# Shaping a minibinder for an Actinomycetota protein

The target is a putative restriction endonuclease domain-containing protein from Actinomycetota.

Target sequence: MEVMTSGRTPTAGSGPMTVSDLGGMPNDGRRYELIDGVLVVSPAPGTRHQSVVGKLFAILDAACPPNLAVIIAPYAVRDGDSVELQPDVLVGNVDDFTAQDLPTPPLLAVEVLSPSTALHDLNTKKAAYERLSVPSYWIIDPTAVTFTVFELEDGRYVEKATVAGSESLVVQLPYPVEVTPVDLLGPFR

Its site centers on a strand running from V38 to S42. Nearby lie a patch formed by M17, D21, M25, P26, R30 and Y32, and a helix carrying S116, T117 and H120.

The starting design is an 88-residue minibinder: RIYNVRIYGDPDEELLLLLAKFLKGMLPNFDFDDDDDDDDDDDEFVITFKDDDGEIIEFSGSFDDFSEDMTAEELYEALRKALERARR

A model of the two together, with the target as the first chain:
């Protein structure tokens, strides 16, 4: 068994693992995802992260059209046997959900950054959602107190906007909502 | 084939034991028949840790090194010791 330490970015790759191989993972607060056959394990979320998720859910749900649903993690977005992603918040068409998962791309995926996963969310998960053709991808950074919107144009994400602190942004996709980053922190500002 | 696992945050003993059991469980999926492909004997794994300080630690091996002579508990201890050594 060989061990290396390096300053280089871990190699993005594929692997032979499948969604069924994740079936034995525990309910221990960690997130277990599969990206092109690679198992990705992320730590349990903290208080500020969960405040952002809860506040954003409330905003999205209050404005949600009747044919759409807002779902929070843990919940699987799947593409065949090689991809299982669990966005912190998603929006999808009600008719696309099974009883257990979303086997087609959502209309919106949202990731809330943590210190250990920030580069993963900004690079690897962004690329994964782009490959799935998810029309809108949001990143919320509770530390920097920012809200960034990516939208798919010609198969690639384009950053449409970033707002910070008390600045508000009205987003049109998946439906009109107003988001102010500092409000997402709730009492944990 | 290369079995990749990426771990964010500091793993605890429970996660390391889980990983050892998971990797050990991958090995029984070899179906031996007399027509087995030699390429399967050279399968590798890579475990990548990104700790709370942002350090990236890669941990690699082959199924020959890891698999058939070790219990899950022995695999867990090997992972733990190698990770401890790499973090120094």
């Amino acid at each position: 068994m060989e061990v290396m330490t390096s300053g280089r970015t871990p190699t993005a790759g594929s692997g032979p693992m499948t969604v069924s191989d994740l079936g034995g993972m525990p309910n221990d607060g960690r997130r277990y995802e599969l990206i092109d056959g690679v198992l990705v394990v992320s730590p349990a979320p903290g208080t500020r992260h969960q405040s952002v998720v809860g506040k954003l859910f409330a905003i999205l749900d209050a404005a949600c059209p009747p044919n759409l649903a807002v779902i929070i993690a843990p919940y699987a977005v799947r593409d065949g046997d090689s991809v299982e992603l669990q966005p912190d918040v998603l929006v999808g068409n009600v008719d696309d959900f099974t009883a257990q998962d979303l086997p087609t791309p959502p209309l919106l995926a949202v990731e809330v950054l943590s210190p250990s996963t920030a580069l993963h969310d900004l690079n690897t998960k962004k690329a994964a959602y782009e490959r799935l053709s998810v029309p809108s991808y949001w990143i919320i950074d509770p530390t920097a107190v920012t809200f960034t919107v990516f939208e798919l144009e010609d198969g690639r994400y384009v950053e449409k906007a970033t707002v910070a602190g008390s600045e508000s942004l009205v987003v049109q996709l998946p439906y009109p909502v107003e988001v102010t980053p500092v409000d997402l922190l709730g009492p944990f500002r | 084939r290369i079995y990749n696992v990426r771990i964010y945050g500091d793993p605890d003993e429970e996660l390391l034991l889980l990983l050892a059991k998971f990797l050990k469980g991958m090995l029984p999926n070899f179906d031996f028949d007399d027509d087995d492909d030699d390429d399967d004997d050279d399968d590798e794994f890579v475990i990548t840790f990104k700790d709370d300080d942002g350090e990236i630690i890669e941990f690699s091996g082959s199924f020959d090194d890891f698999s058939e002579d070790m219990t899950a508990e022995e695999l867990y201890e090997a992972l733990r010791k190698a990770l401890e050594r790499a973090r120094r």

The binder's first strand pairs with the target strand, and its first helix lies across the patch. All structures and binding effects here are predictions, not measurements. Each mutant is built on, and compared with, the best design so far: the current lead.

## The paired strands and the neighboring helix

Binding with Y8->L is predicted to improve. Binder position 8 sits in the loop just after the first strand. Tyrosine there touches target V40, S116, T117 and H120, and hydrogen-bonds to the histidine. Leucine gives up the helix contacts and settles against target V40 and S42, keeping the backbone hydrogen bond to V41. It may fit the strand more comfortably, though the contacts alone don't explain the gain. This mutant becomes the current lead.

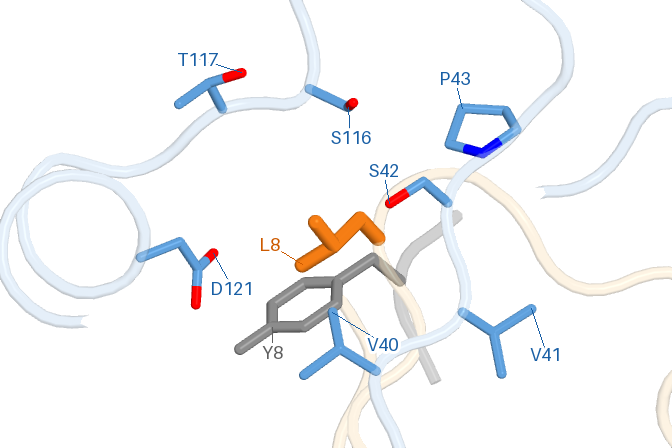
Y8->L near target V40, V41, S42, S116 and T117, with the old side chain in gray, the new one in orange and target residues in blue. These views use one predicted model apiece and draw its polar contacts as dashes; some don't hold up in repeat predictions, and the text doesn't count them.

The predicted affinity of L8->M/L18->S/F22->L trails that of the current lead. Methionine trades target V40 for T117 and H120. On the binder's first helix, serine keeps target P26 but loses Y32, while leucine at 22 loses target M17 and L39. Thinner hydrophobic packing under the helix is a plausible cause, but no single edit can take the blame.

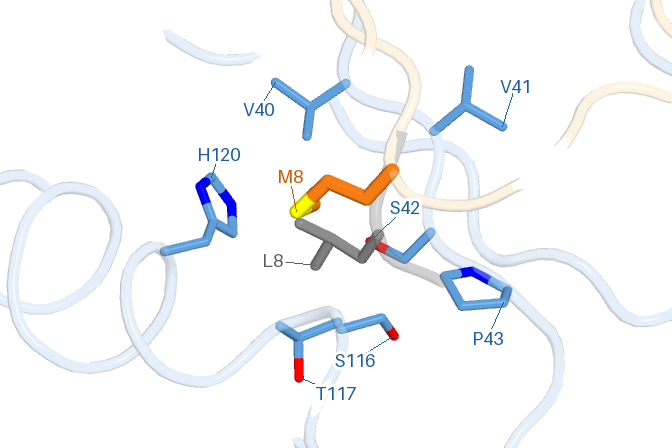
L8->M beside target V40, S42, T117 and H120.

For I7->M, the model expects binding to fall sharply. Binder I7, in the first strand, only grazes target V41, and the mutant cannot be placed reliably on the target. So slight a contact doesn't explain the loss. Perhaps the β-branched isoleucine supports the strand or the binder's core in a way flexible methionine cannot.

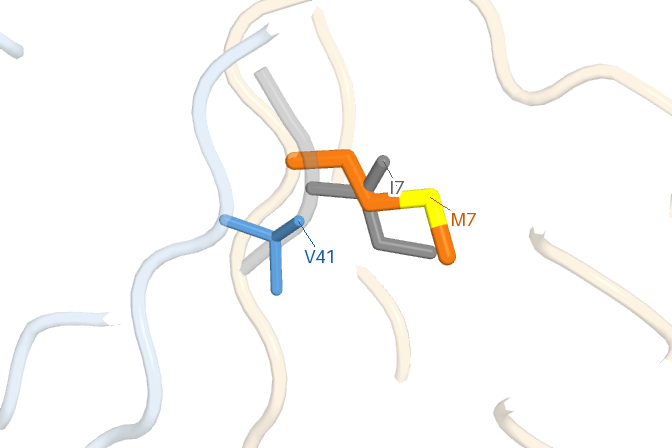
I7->M next to target V41.

The modeled complex suggests that R6->K leaves binding about the same. Lysine keeps this strand position's backbone hydrogen bonds to target L39 and V41, although the binder shifts and the salt bridge to target D121 disappears. The backbone pairing seems to matter more than that bridge. The current lead keeps its arginine.

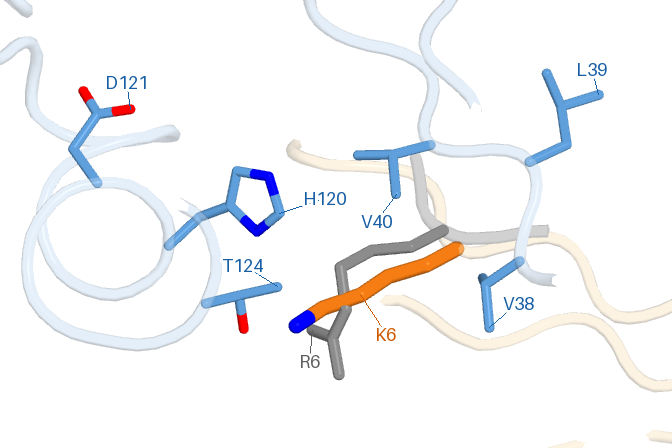
R6->K among target V38, L39, H120 and D121.

V5->Y/L18->W/L19->I is a large predicted loss for binding. In the current lead, binder V5 rests on target L39, binder L18 meets target P26 and Y32, and binder L19 just brushes target L39. The mutant yields no trustworthy arrangement, so its contacts are unknown. Two bulky rings may crowd the strand and helix, but the edits cannot be separated.

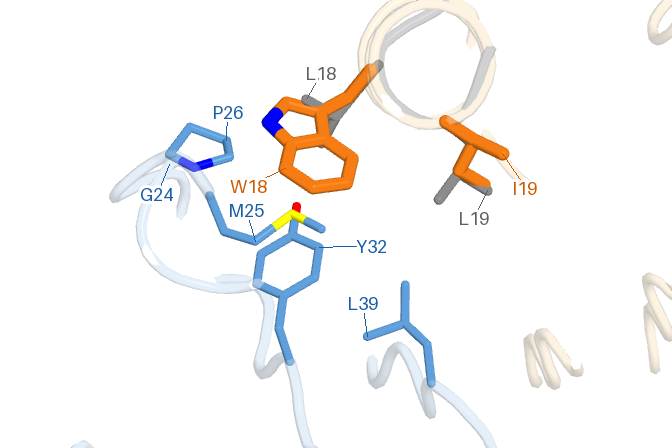
L18->W and L19->I, laid onto the earlier design's pose, near target M25, P26, Y32 and L39.

Next comes L8->F/F22->L/K50->T. Predicted call: little effect on binding. Phenylalanine at 8 reaches target V40, S116, T117 and H120, while leucine at 22 only skims target M17 and L39. On the binder's second strand, position 50 goes from faint contact with target S116 and A118 to S116 alone. The binder also shifts, and gains along its first strand may offset the weaker helix packing. None of these edits is kept.

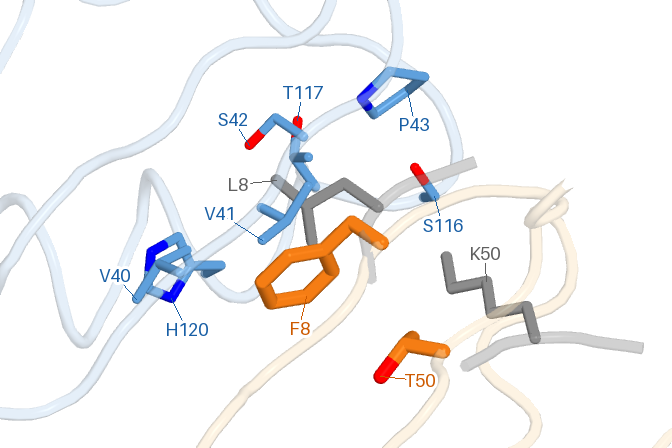
L8->F and K50->T with target V40, S116, T117 and H120.

Binding with F22->W is predicted to worsen greatly. Binder F22 nestles among target M17, D21, M25 and L39, a largely hydrophobic pocket well suited to a phenyl ring. Tryptophan keeps the nonpolar partners and hydrogen-bonds to the backbone of target D21, but the binder moves and its M26 loses contact with that aspartate. The larger ring probably fits only by displacing the helix.

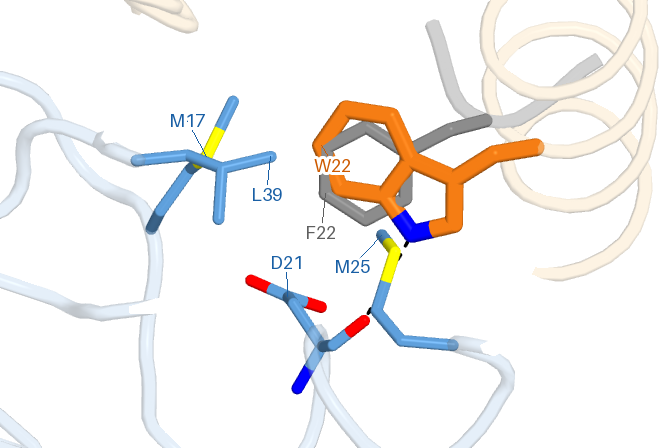
F22->W among target M17, D21, M25 and L39.

## The target's N-terminal segment

The computed affinity of E58->T falls short of the current lead's. Glutamate, on the binder's third strand, lies against target R8 and hydrogen-bonds to its backbone. Threonine instead shows a backbone hydrogen bond with target M4, and binder M26 again parts from target D21. The longer, acidic side chain may be a better neighbor for the target's arginine.

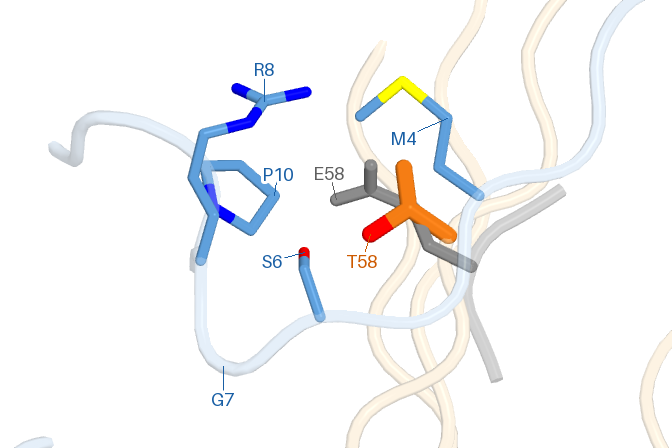
E58->T near target M4, S6, R8 and P10.

For D65->E, the model expects binding to hold. Aspartate in this binder loop touches target M1, whereas glutamate, with the same charge and an extra carbon, finds no lasting partner. That contact at the target's tip appears dispensable, and the current lead is unchanged.

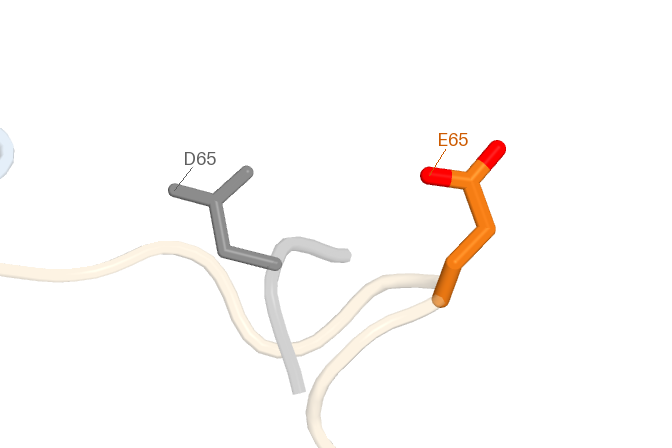
D65->E, with the old binder laid onto the new pose and no target residue close enough to draw.

## The face of the binder's first helix

The modeled complex suggests that L18->V tightens binding. Valine rests on target P26 and Y32 just as leucine does. Elsewhere, binder L8 picks up target D121 and binder F59 leaves target V3. These contacts offer no clear explanation, though a compact hydrophobic group may sit more easily against the two rings. The edit joins Y8->L in the current lead.

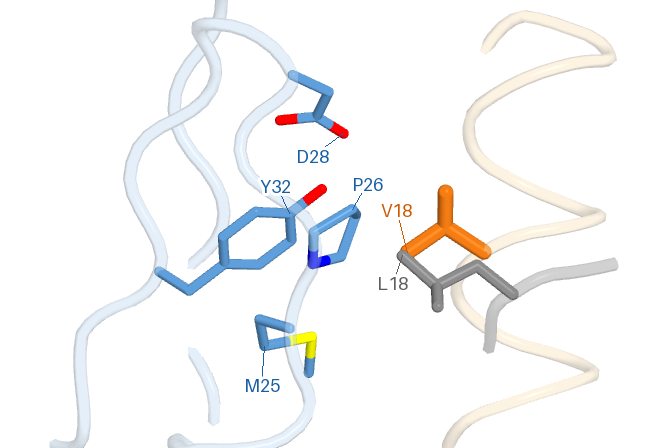
L18->V beside target M25, P26, D28 and Y32.

E14->L is a heavy loss for predicted binding. Binder E14 forms a salt bridge with target R30, which uncharged leucine hardly reaches. Binder R6 also loses its bridge to target D121, but R6->K tolerates that loss, so the missing charge pair with target R30 is the likelier cause.

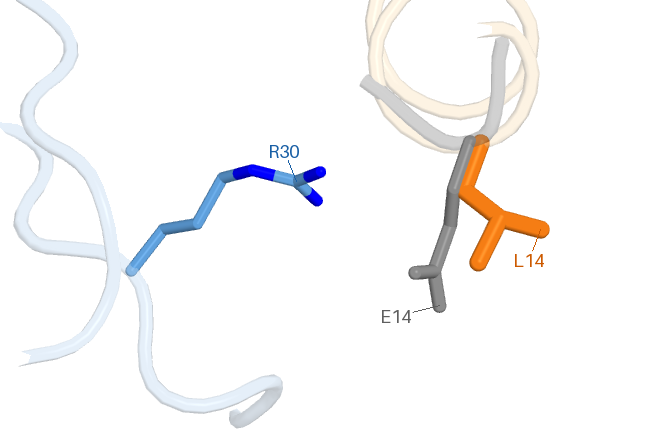
E14->L next to target R30.

Now take F22->L by itself. Predicted call: much weaker binding. Leucine retains target M25 but lets go of M17, D21 and L39. Together with the tryptophan result, this suggests a pocket sized for phenylalanine. It also implies that the companion edits, or the different background, mask this cost in L8->F/F22->L/K50->T.

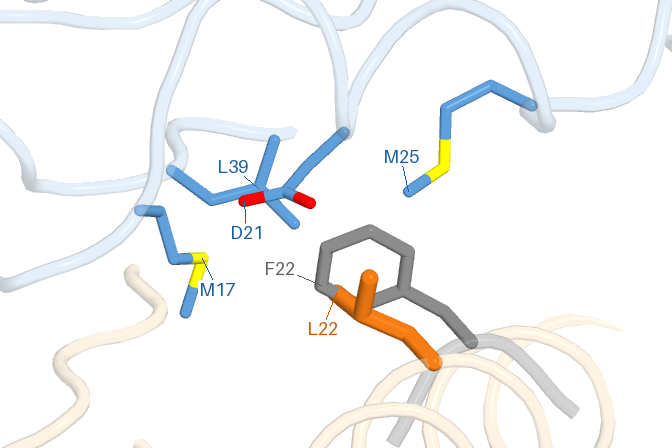
F22->L among target M17, D21, M25 and L39.

## Around the edges of the site

Binding with L8->N is expected to hold. Leucine contacts target V40, S42 and D121. Asparagine drops the valine contact, hydrogen-bonds to target S42 and D121, and preserves the backbone bond to V41. Binder R6 also gains contacts with target H120 and T124. Polar bonds can apparently substitute for nonpolar packing in this mixed environment, but with no clear gain, leucine stays.

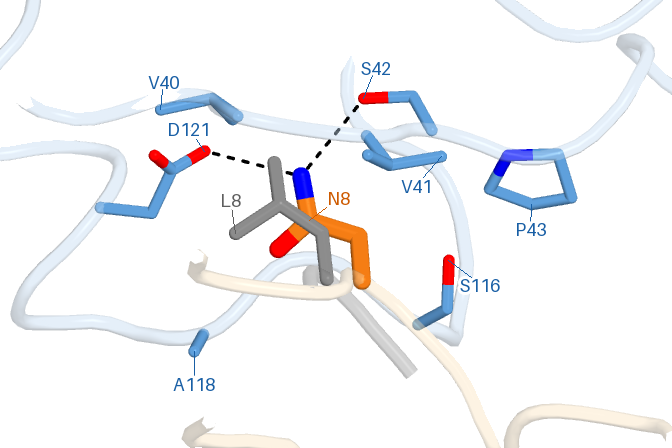
L8->N near target V40, V41, S42 and D121.

The predicted affinity of N29->K/F30->Y/G61->V exceeds that of the current lead. None of the three original residues holds a stable contact with the target. Lysine, at the end of the binder's first helix, now forms a salt bridge with target D21, while the loop tyrosine and third-strand valine remain without steady partners. The binder shifts, bringing its L8 against target T117 and H120 and taking its R6 and L8 off target D121. The new bridge is an appealing explanation, but the other edits could act through the binder's fold. All three are carried forward.

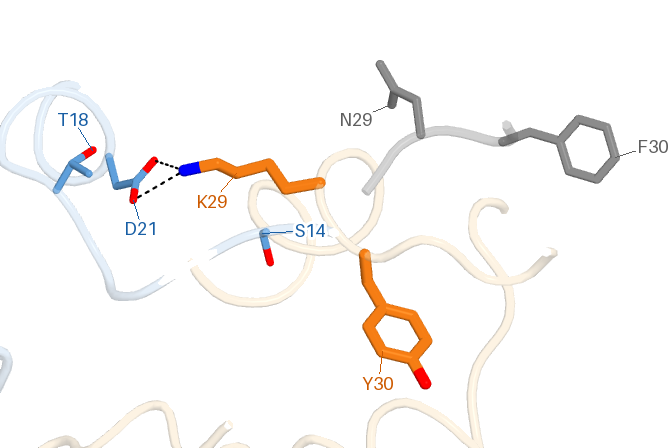
N29->K and F30->Y near target S14, T18 and D21, with the old binder laid onto the new pose.

For R6->I, the model expects binding to stay about level. Isoleucine adds contact with target V38 and keeps the backbone hydrogen bonds to L39 and V41. As with lysine, the result suggests that this binder position works mainly through its backbone. The edit is not adopted.

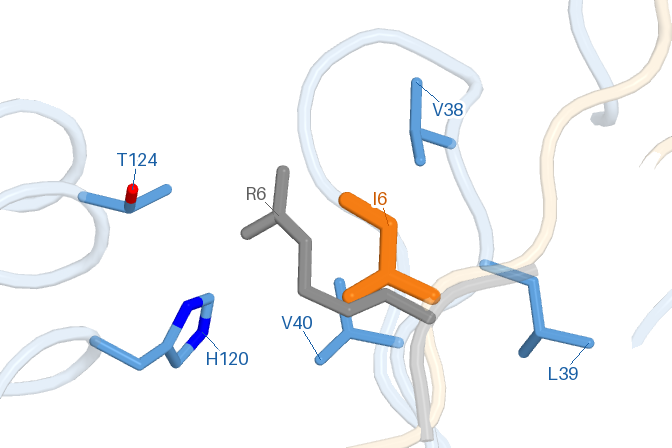
R6->I beside target V38, L39, V40 and H120.

The modeled complex suggests that V46->E makes little difference to binding. Neither side chain, on the binder's second strand, engages the target consistently, which probably explains why the added charge is tolerated. The current lead keeps valine.

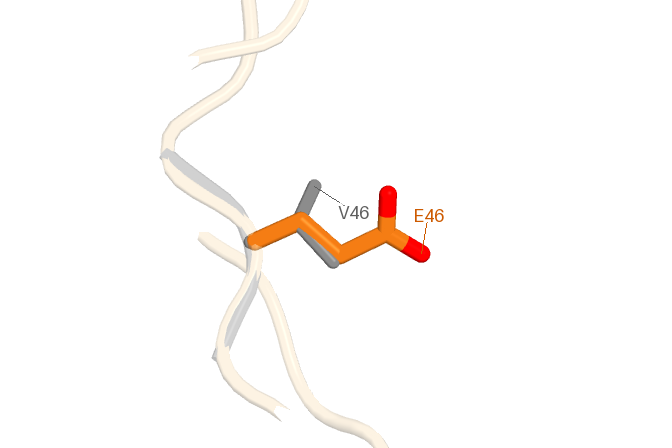
V46->E, with no target residue close enough to draw.

## What this target wants from a binder

The best design carries Y8->L/L18->V/N29->K/F30->Y/G61->V. It is predicted to bind far better than the starting design, and its interface is modeled with confidence.

Final sequence: RIYNVRILGDPDEELLLVLAKFLKGMLPKYDFDDDDDDDDDDDEFVITFKDDDGEIIEFSVSFDDFSEDMTAEELYEALRKALERARR

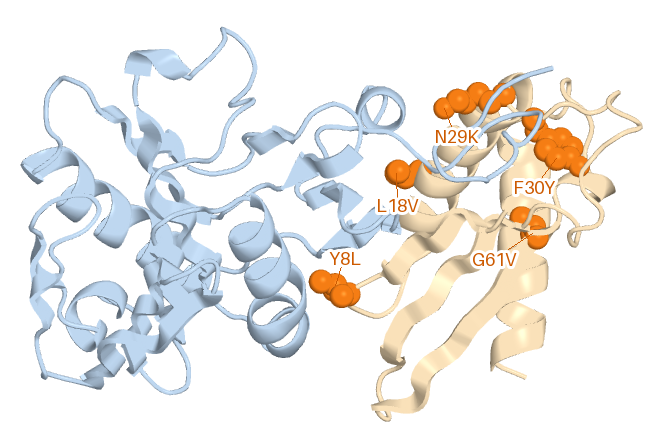
The whole final complex, with the target in pale blue, the binder in pale orange and side chains that differ from the start as orange spheres.

The predictions favor a binder whose positions 4, 6 and 8 pair through their backbones with target L39 and V41. Side chains have some freedom here: binder position 6 accepts arginine, lysine or isoleucine, and at 8 leucine beats tyrosine while asparagine does about as well as leucine. Position 7 strongly prefers isoleucine to methionine.

On the binder's first helix, they favor an acidic residue at 14 facing target R30, a compact hydrophobic one at 18 against target P26 and Y32, and phenylalanine at 22 among target M17, M25 and L39. Lysine at 29 opposite target D21 may help, though its support comes only alongside F30->Y and G61->V. Farther out, binder position 58 does better with glutamate than threonine beside target R8.

The predictions argue against removing the charge at binder position 14, shrinking or enlarging the side chain at 22, and introducing large aromatics at 5 and 18, although that last warning rests on a combined mutant.